# Reading a minibinder's interface with a YgjP-like metallopeptidase domain

Our target is a YgjP-like metallopeptidase domain-containing protein: MISKWGSLSSKGNISINSYVRFLPEYLIEYIIYHEMIHFLERKHNAIFWKLIKNKYKNYKEYEKELYSYWFLIQCEIKK

Our starting design is a minibinder of 68 residues: MSRLEFTFEMSDGRSKVPVRLVIVKDESGDVVDFEATVGGRTYRDIDEAVHLIVRAILLQAARLEAEQ

Predicted starting complex, target first:
Amino acid sequence: MISKWGSLSSKGNISINSYVRFLPEYLIEYIIYHEMIHFLERKHNAIFWKLIKNKYKNYKEYEKELYSYWFLIQCEIKK
Amino acid sequence: MSRLEFTFEMSDGRSKVPVRLVIVKDESGDVVDFEATVGGRTYRDIDEAVHLIVRAILLQAARLEAEQ
């Protein structure tokens, strides 16, 4: 799910979906932190999630919120 | 300790925010510090740096919308 919101390119640039401006700021911060950690760990392995947990102990709840917002935003733009 | 440096652009397709990121690891390979330069200013608290990157993206997007 996070790949809908942001990605790290092979050139080392971070692209953020423009729809992030519809999210609460704490979710945008989570997305940016998540992508910045990919400079250290490209794969979503145990080391990656340990680094995420340093700031976001409840990261699974944030992932669920991002999924929910993605769905709601897609419904709104299809109107 | 080791110090890794990345220079990159963060973009939402309209807004572009240049960022320089420095990551400091201890001898075990654990990350012990982040340093980010955004808009020519350096921030050593990772929470503050992430927050300011978010504000920079949102502010630039609002500015571009006002120019439409």

Let me walk you around the site. The binder's first strand pairs with a target strand carrying I14 and I16. Next door, target helices offer a hydrophobic surface, including I28, I32, M36, F39 and L40, bordered by charged residues. The binder covers it with its sheet and its helix.

Every structure and outcome here comes from a computer model, with nothing measured at the bench. Each step mutates the best design so far, which I'll call the incumbent.

## 1. F6→L

Honestly, the F6→L mutant looks like a step backward in predicted binding. F6, on the binder's first strand, rests against target F39. With leucine there, the model cannot place the binder reliably. I suspect the smaller side chain is a poor substitute for ring-against-ring packing. We keep the starting design.

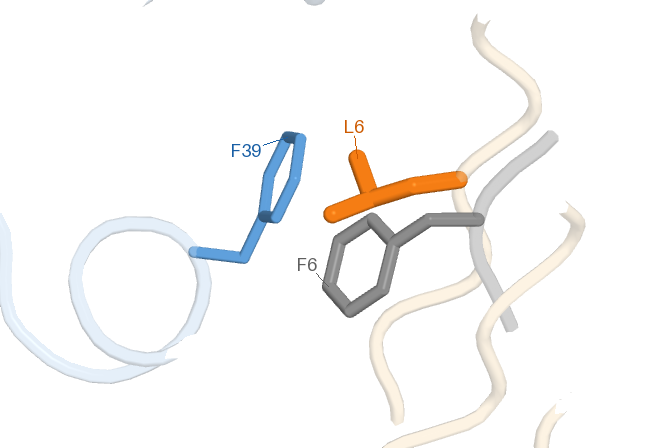
Binder mutation F6→L beside target F39, with the old side chain in gray, the new one in orange and the target in blue. Each close-up shows one of several predicted models, with close polar atoms joined by dashes; the text goes by what most predictions agree on, which may be fewer bonds.

## 2. L21→Y and L58→A

Here's my read on L21→Y with L58→A: probably a loss in modelled affinity. Binder L21, on the second strand, touches target M36, while L58 on the binder's helix lies against target R21, E25 and I28. No convincing complex emerges. Crowding from tyrosine or lost packing from alanine could each be responsible.

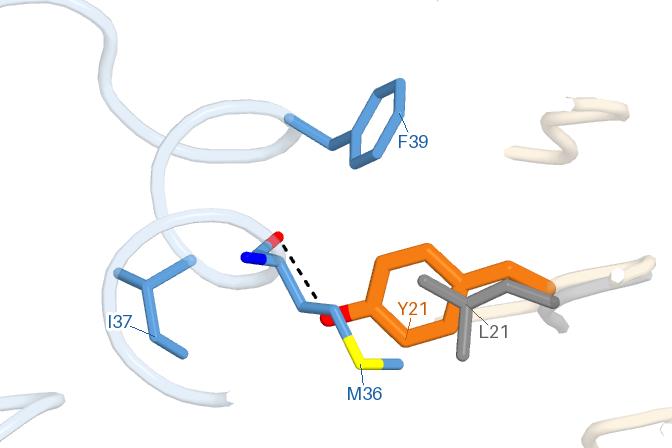
Binder mutation L21→Y with target M36, I37 and F39.

## 3. M10→L and L58→A

The M10→L, L58→A variant is predicted to engage the target less strongly than the incumbent does. M10 reaches from the binder's first strand to target I14, I16 and I32. The variant's placement is again uncertain. Sharing L58→A with the previous step makes that truncation a suspect, though neither step isolates it.

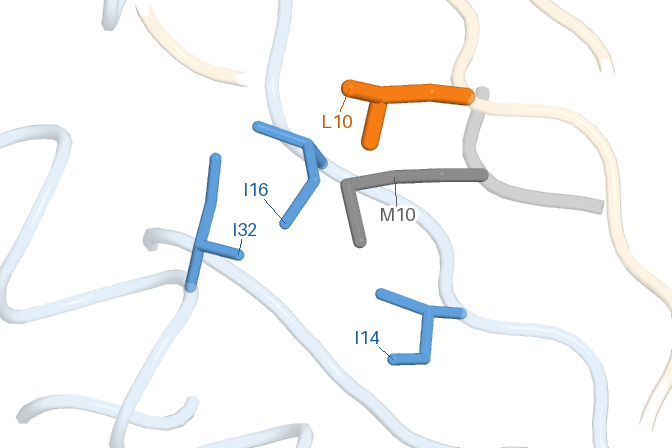
Binder mutation M10→L among target I14, I16 and I32.

## 4. K25→R

Computed binding by the K25→R variant far surpasses that of the incumbent. Lysine, on the binder's second strand, only grazes target L40. Arginine lies against L40, hydrogen bonds to its backbone and forms a salt bridge with target E41. Its broad guanidinium group can serve several partners at once, which plausibly explains the gain. Binder F6 also picks up contact with target L40. We carry R25 forward.

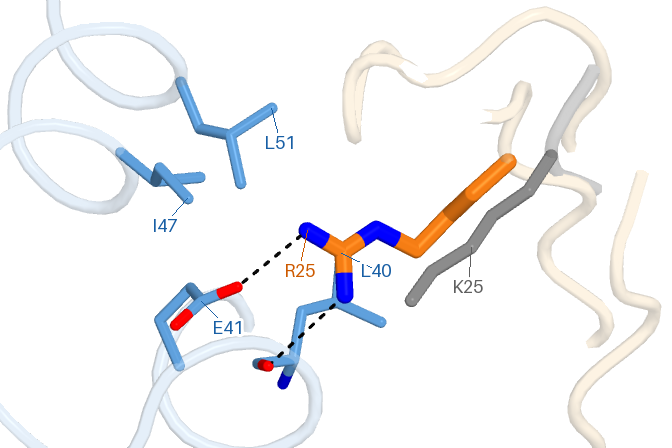
Binder mutation K25→R with target L40, E41, I47 and L51.

## 5. E9→F and I53→P

Versus the incumbent, the E9→F, I53→P variant is predicted to be much the weaker binder. Binder E9 uses its backbone to bond with target N13 and I14, and binder I53 touches target I32. The variant finds no dependable arrangement. I would look first at proline, which lacks the amide hydrogen needed in mid-helix, but phenylalanine may contribute.

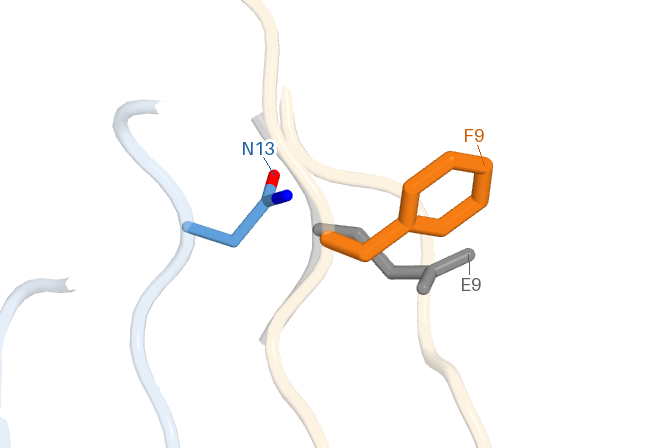
Binder mutation E9→F beside target N13.

## 6. M10→L and V54→A

In the model, the M10→L, V54→A variant looks like a better binder than the incumbent. Leucine keeps methionine's contacts with target I14, I16 and I32. On the binder's helix, valine touches target I28, E29 and I32, whereas alanine retains only I28.

Why might less be better? Perhaps the helix settles more comfortably, since binder V50 now reaches target Y33 and binder H51 bonds to target E25. I can't divide the credit, and both mutations go forward.

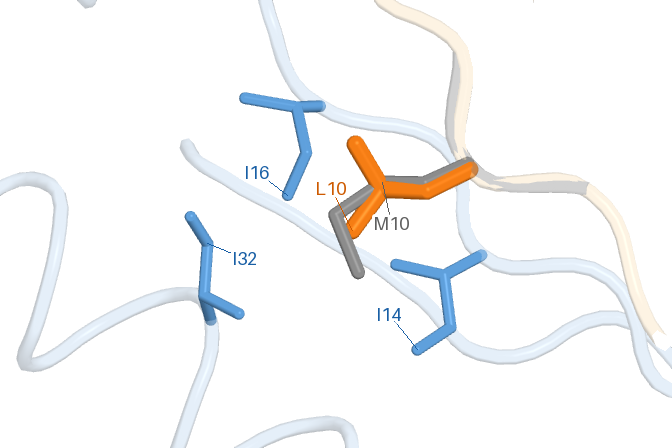
Binder mutation M10→L with target I14, I16 and I32.

## 7. L21→P and R55→L

Honestly, the L21→P, R55→L mutant looks like a major setback in the prediction. Binder L21 sits against target M36 and F39, while proline hardly reaches M36. On the helix, replacing R55 removes a salt bridge to target E25. The binder shifts and its strand pairing slips, so that its T7 takes over from E9 opposite target I14. Proline may be distorting the sheet.

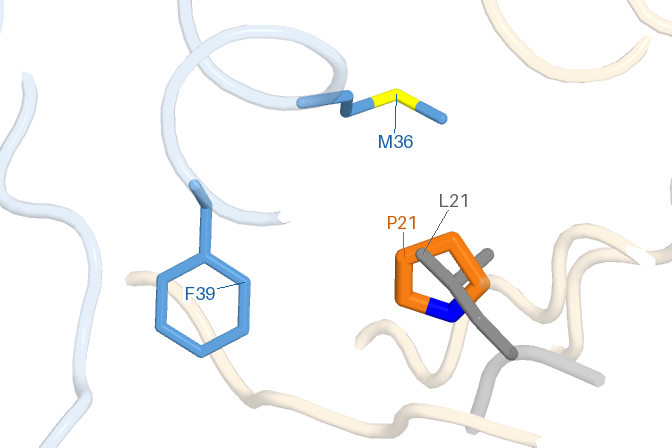
Binder mutation L21→P near target M36 and F39.

## 8. A54→Y and A61→D

Here's my read on A54→Y with A61→D: probably a large loss in computed affinity. Both sit on the binder's helix. Tyrosine touches target E29 where alanine touches I28, and aspartate gives up A61's faint contact with target R21. Binder R55 also loses its salt bridge to target E25, as we might expect if a bulky ring displaces the helix.

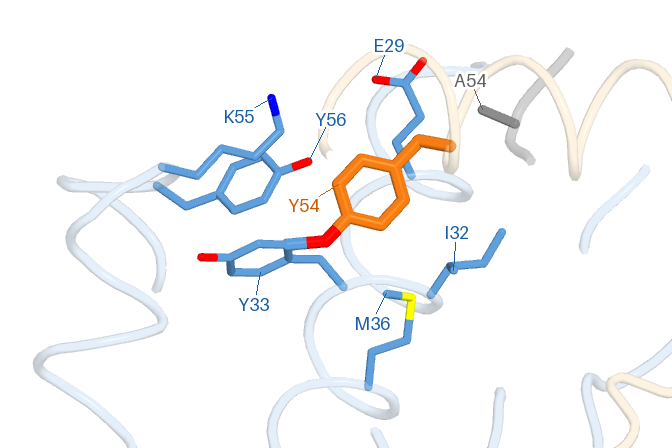
Binder mutation A54→Y near target E29, I32, Y33 and M36, with the old binder laid onto the new pose.

## 9. R25→E and H51→P

The R25→E, H51→P variant is expected to engage the target far less strongly than the incumbent does. Binder R25 holds target L40 and E41, and binder H51 hydrogen bonds to target E25 and E29. Without a trustworthy complex, I can only offer chemistry: glutamate could repel target E41, and proline could break the helix.

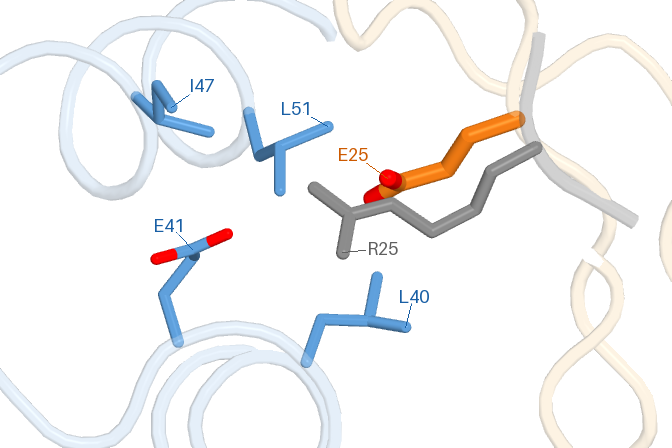
Binder mutation R25→E with target L40, E41, I47 and L51.

## 10. F8→I and S11→F

Predicted binding by the F8→I, S11→F variant trails far behind the incumbent's. On the binder's first strand, F8 spans target I14 and F39, but isoleucine just brushes I14. Binder position 11 loses its backbone hydrogen bonds to target I14 and I16. Packing and strand pairing suffer together, and either could account for the drop.

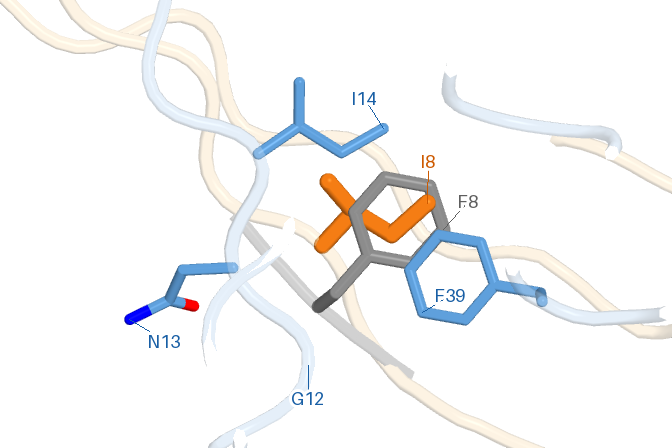
Binder mutation F8→I with target G12, N13, I14 and F39.

## 11. F6→L and L10→K

Versus the incumbent, the F6→L, L10→K variant is probably a far weaker binder, says the model. Binder F6 covers target F39 and L40, and binder L10 nestles among target isoleucines. The new contacts are too uncertain to read. Leucine at position 6 has already fared poorly alone, and burying lysine's charge would likely add to the cost.

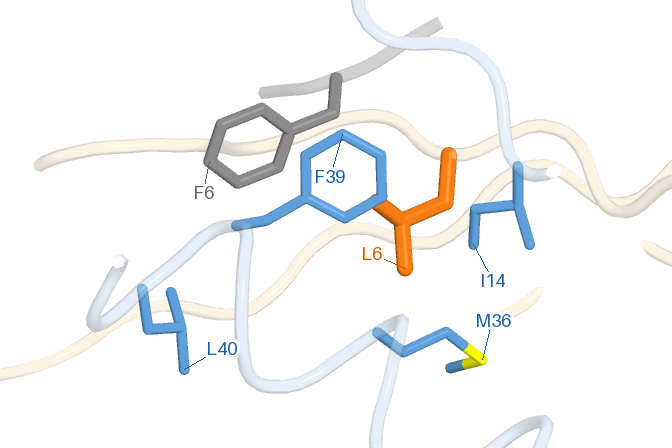
Binder mutation F6→L near target I14, M36, F39 and L40, with the variant laid onto the earlier design's pose.

## 12. F6→Y and L58→D

The F6→Y, L58→D variant looks, computationally, like a much worse binder than the incumbent. Tyrosine stays on target F39 and bonds to its backbone, but lets go of L40. Aspartate trades leucine's packing against target E25 and I28 for a negative charge beside E25, and binder R55 loses its bridge to that glutamate. Repulsion is my leading guess.

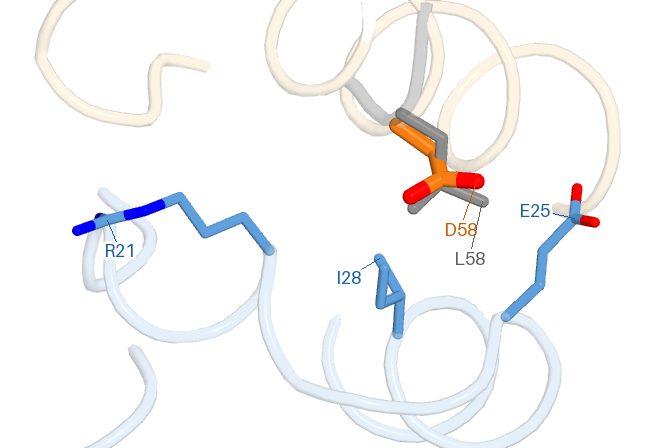
Binder mutation L58→D with target R21, E25 and I28.

## 13. R25→F and V31→W

Honestly, the R25→F, V31→W mutant looks like a long step backward in modelled binding. Phenylalanine cannot supply arginine's polar bonds to target L40 and E41. Binder V31, in a loop, skims target L40 and L51, and tryptophan may be too large there. The model settles on no clear complex, so both ideas remain conjecture.

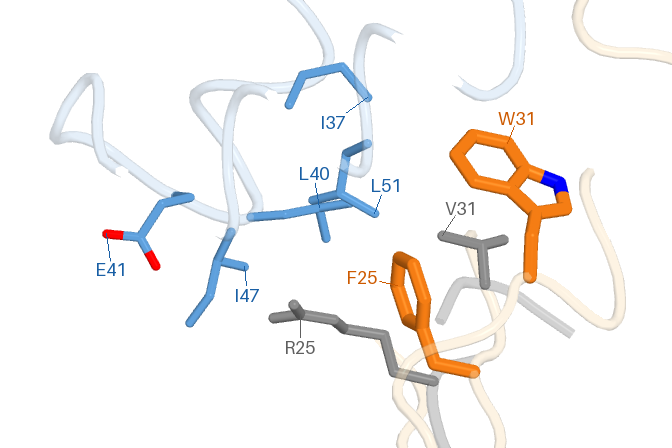
Binder mutations R25→F and V31→W with target I37, L40, E41, I47 and L51.

## 14. E9→K and D12→H

Here's my read on E9→K with D12→H: probably a loss in predicted affinity. Lysine preserves the backbone bonds to target N13 and I14. Histidine, in the following binder loop, firms up a glancing contact with target I16 and S18. But binder L10 leaves target I32, and binder R25 loses its hydrogen bond to target L40. The local gain seems to cost fit elsewhere.

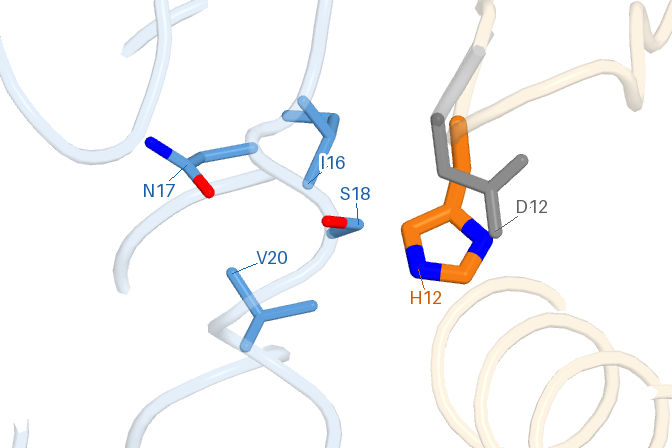
Binder mutation D12→H with target I16, N17, S18 and V20.

## 15. R25→Y

The R25→Y variant is modelled as engaging the target far less strongly than the incumbent does. It gives up the arginine that grips target L40 and E41, and no reliable docking remains. Here the mutation stands alone, so we can pin the loss on this position. A ring and a hydroxyl apparently cannot replace the charged guanidinium.

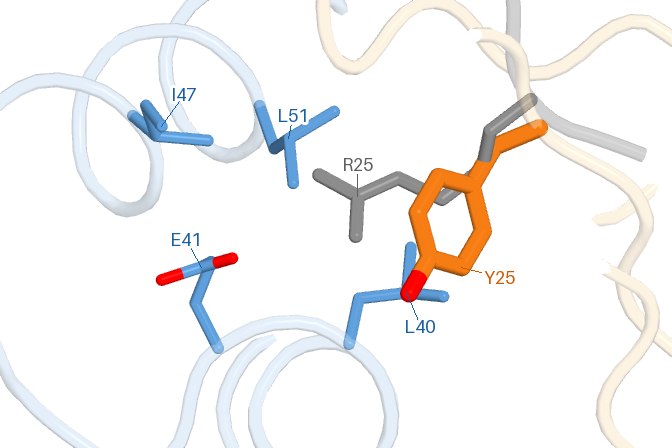
Binder mutation R25→Y with target L40, E41, I47 and L51.

## 16. S11→A and L21→F

Computed binding by the S11→A, L21→F variant trails that of the incumbent. Alanine keeps the backbone pairing with target I16 but loses I14, while phenylalanine keeps target M36 but loses F39. Notice that the strand slips as in step 7, with binder T7 opposite target I14. Both variants replace L21, hinting that leucine helps set the register.

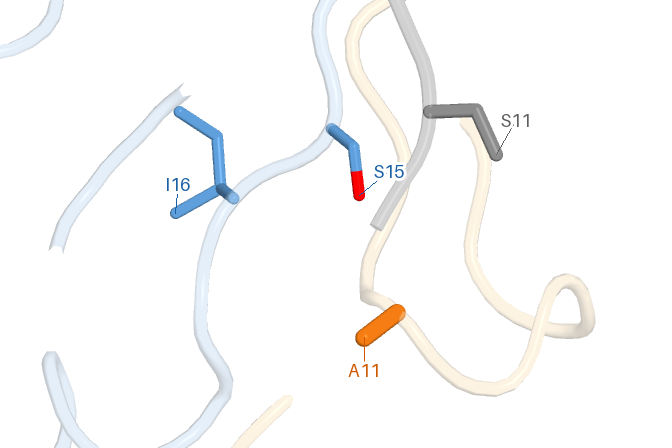
Binder mutation S11→A near target S15 and I16, with the old binder laid onto the new pose.

## 17. L10→M and L52→E

Versus the incumbent, the L10→M, L52→E variant is predicted to be the stronger binder. Methionine returns, touching target I14 and I32 but dropping leucine's contact with I16. Position 52 on the binder's helix makes no lasting target contact as either residue. The contacts don't explain this gain. We carry both mutations forward, alongside R25 and A54.

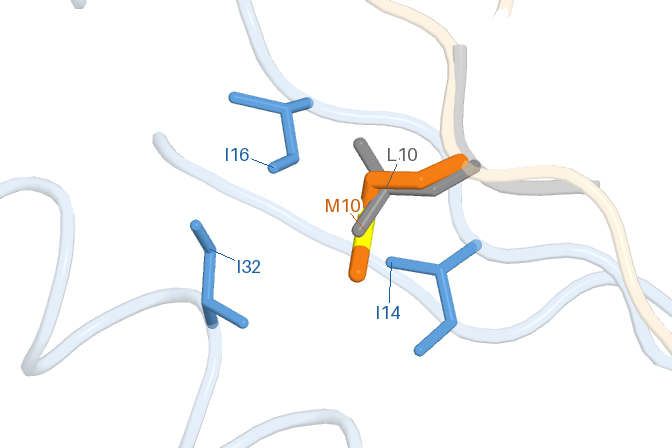
Binder mutation L10→M among target I14, I16 and I32.

## 18. F8→M and V31→I

In the model, the F8→M, V31→I variant looks like a worse binder than the incumbent. Isoleucine makes fuller contact than valine with target L40 and L51. Binder M8 keeps target I14 but abandons F39 for I16 and I32, while binder M10 loses target I14. The flexible newcomer may be intruding on its neighbor's space.

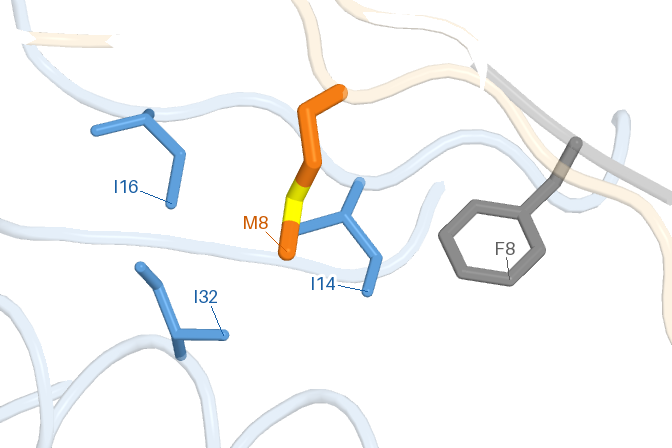
Binder mutation F8→M near target I14, I16 and I32, with the old binder laid onto the new pose.

## 19. D30→E

Honestly, the D30→E mutant looks like a wash for predicted binding. This binder loop residue forms a salt bridge with target K50 either way. The longer glutamate also leans on K50 and hydrogen bonds to target N54, but perhaps ordering a more flexible side chain offsets those additions. We keep D30.

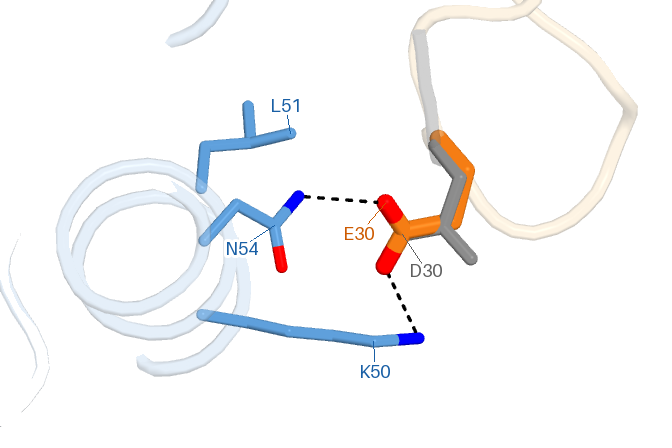
Binder mutation D30→E with target K50, L51 and N54.

## What this target wants

The best design overall is the one from step 17: MSRLEFTFEMSDGRSKVPVRLVIVRDESGDVVDFEATVGGRTYRDIDEAVHEIARAILLQAARLEAEQ

It differs from the start by K25→R, L52→E and V54→A. Its predicted binding is far better, and the model is confident about its interface.

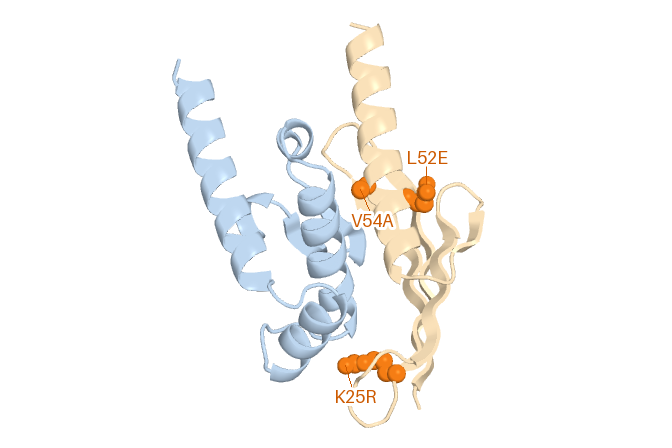
The whole final complex, with the target in pale blue, the binder in pale orange and side chains that differ from the start as orange spheres.

So what should you take home? The predictions favor a binder strand whose positions 9 and 11 pair, backbone to backbone, with target I14 and I16. Around it they favor hydrophobic side chains: phenylalanines at binder positions 6 and 8 against target F39, methionine or leucine at 10 among the target's isoleucines, and leucine at 21 over target M36.

The clearest preference is for arginine at binder position 25, meeting target L40 and E41. On the binder's helix, the favored design has a small residue at 54 and leucine at 58 against target I28, with H51 bonding to target E29. Those choices rest on paired mutations, so hold them more loosely.

As for what to avoid, the predictions go against variants with proline in the binder's sheet or helix, an aromatic or acidic residue at 25, lysine at 10, a bulky ring at 54, or aspartate at 58 facing target E25. They also give little reason to chase an extra contact at the rim when it disturbs the packing in the middle.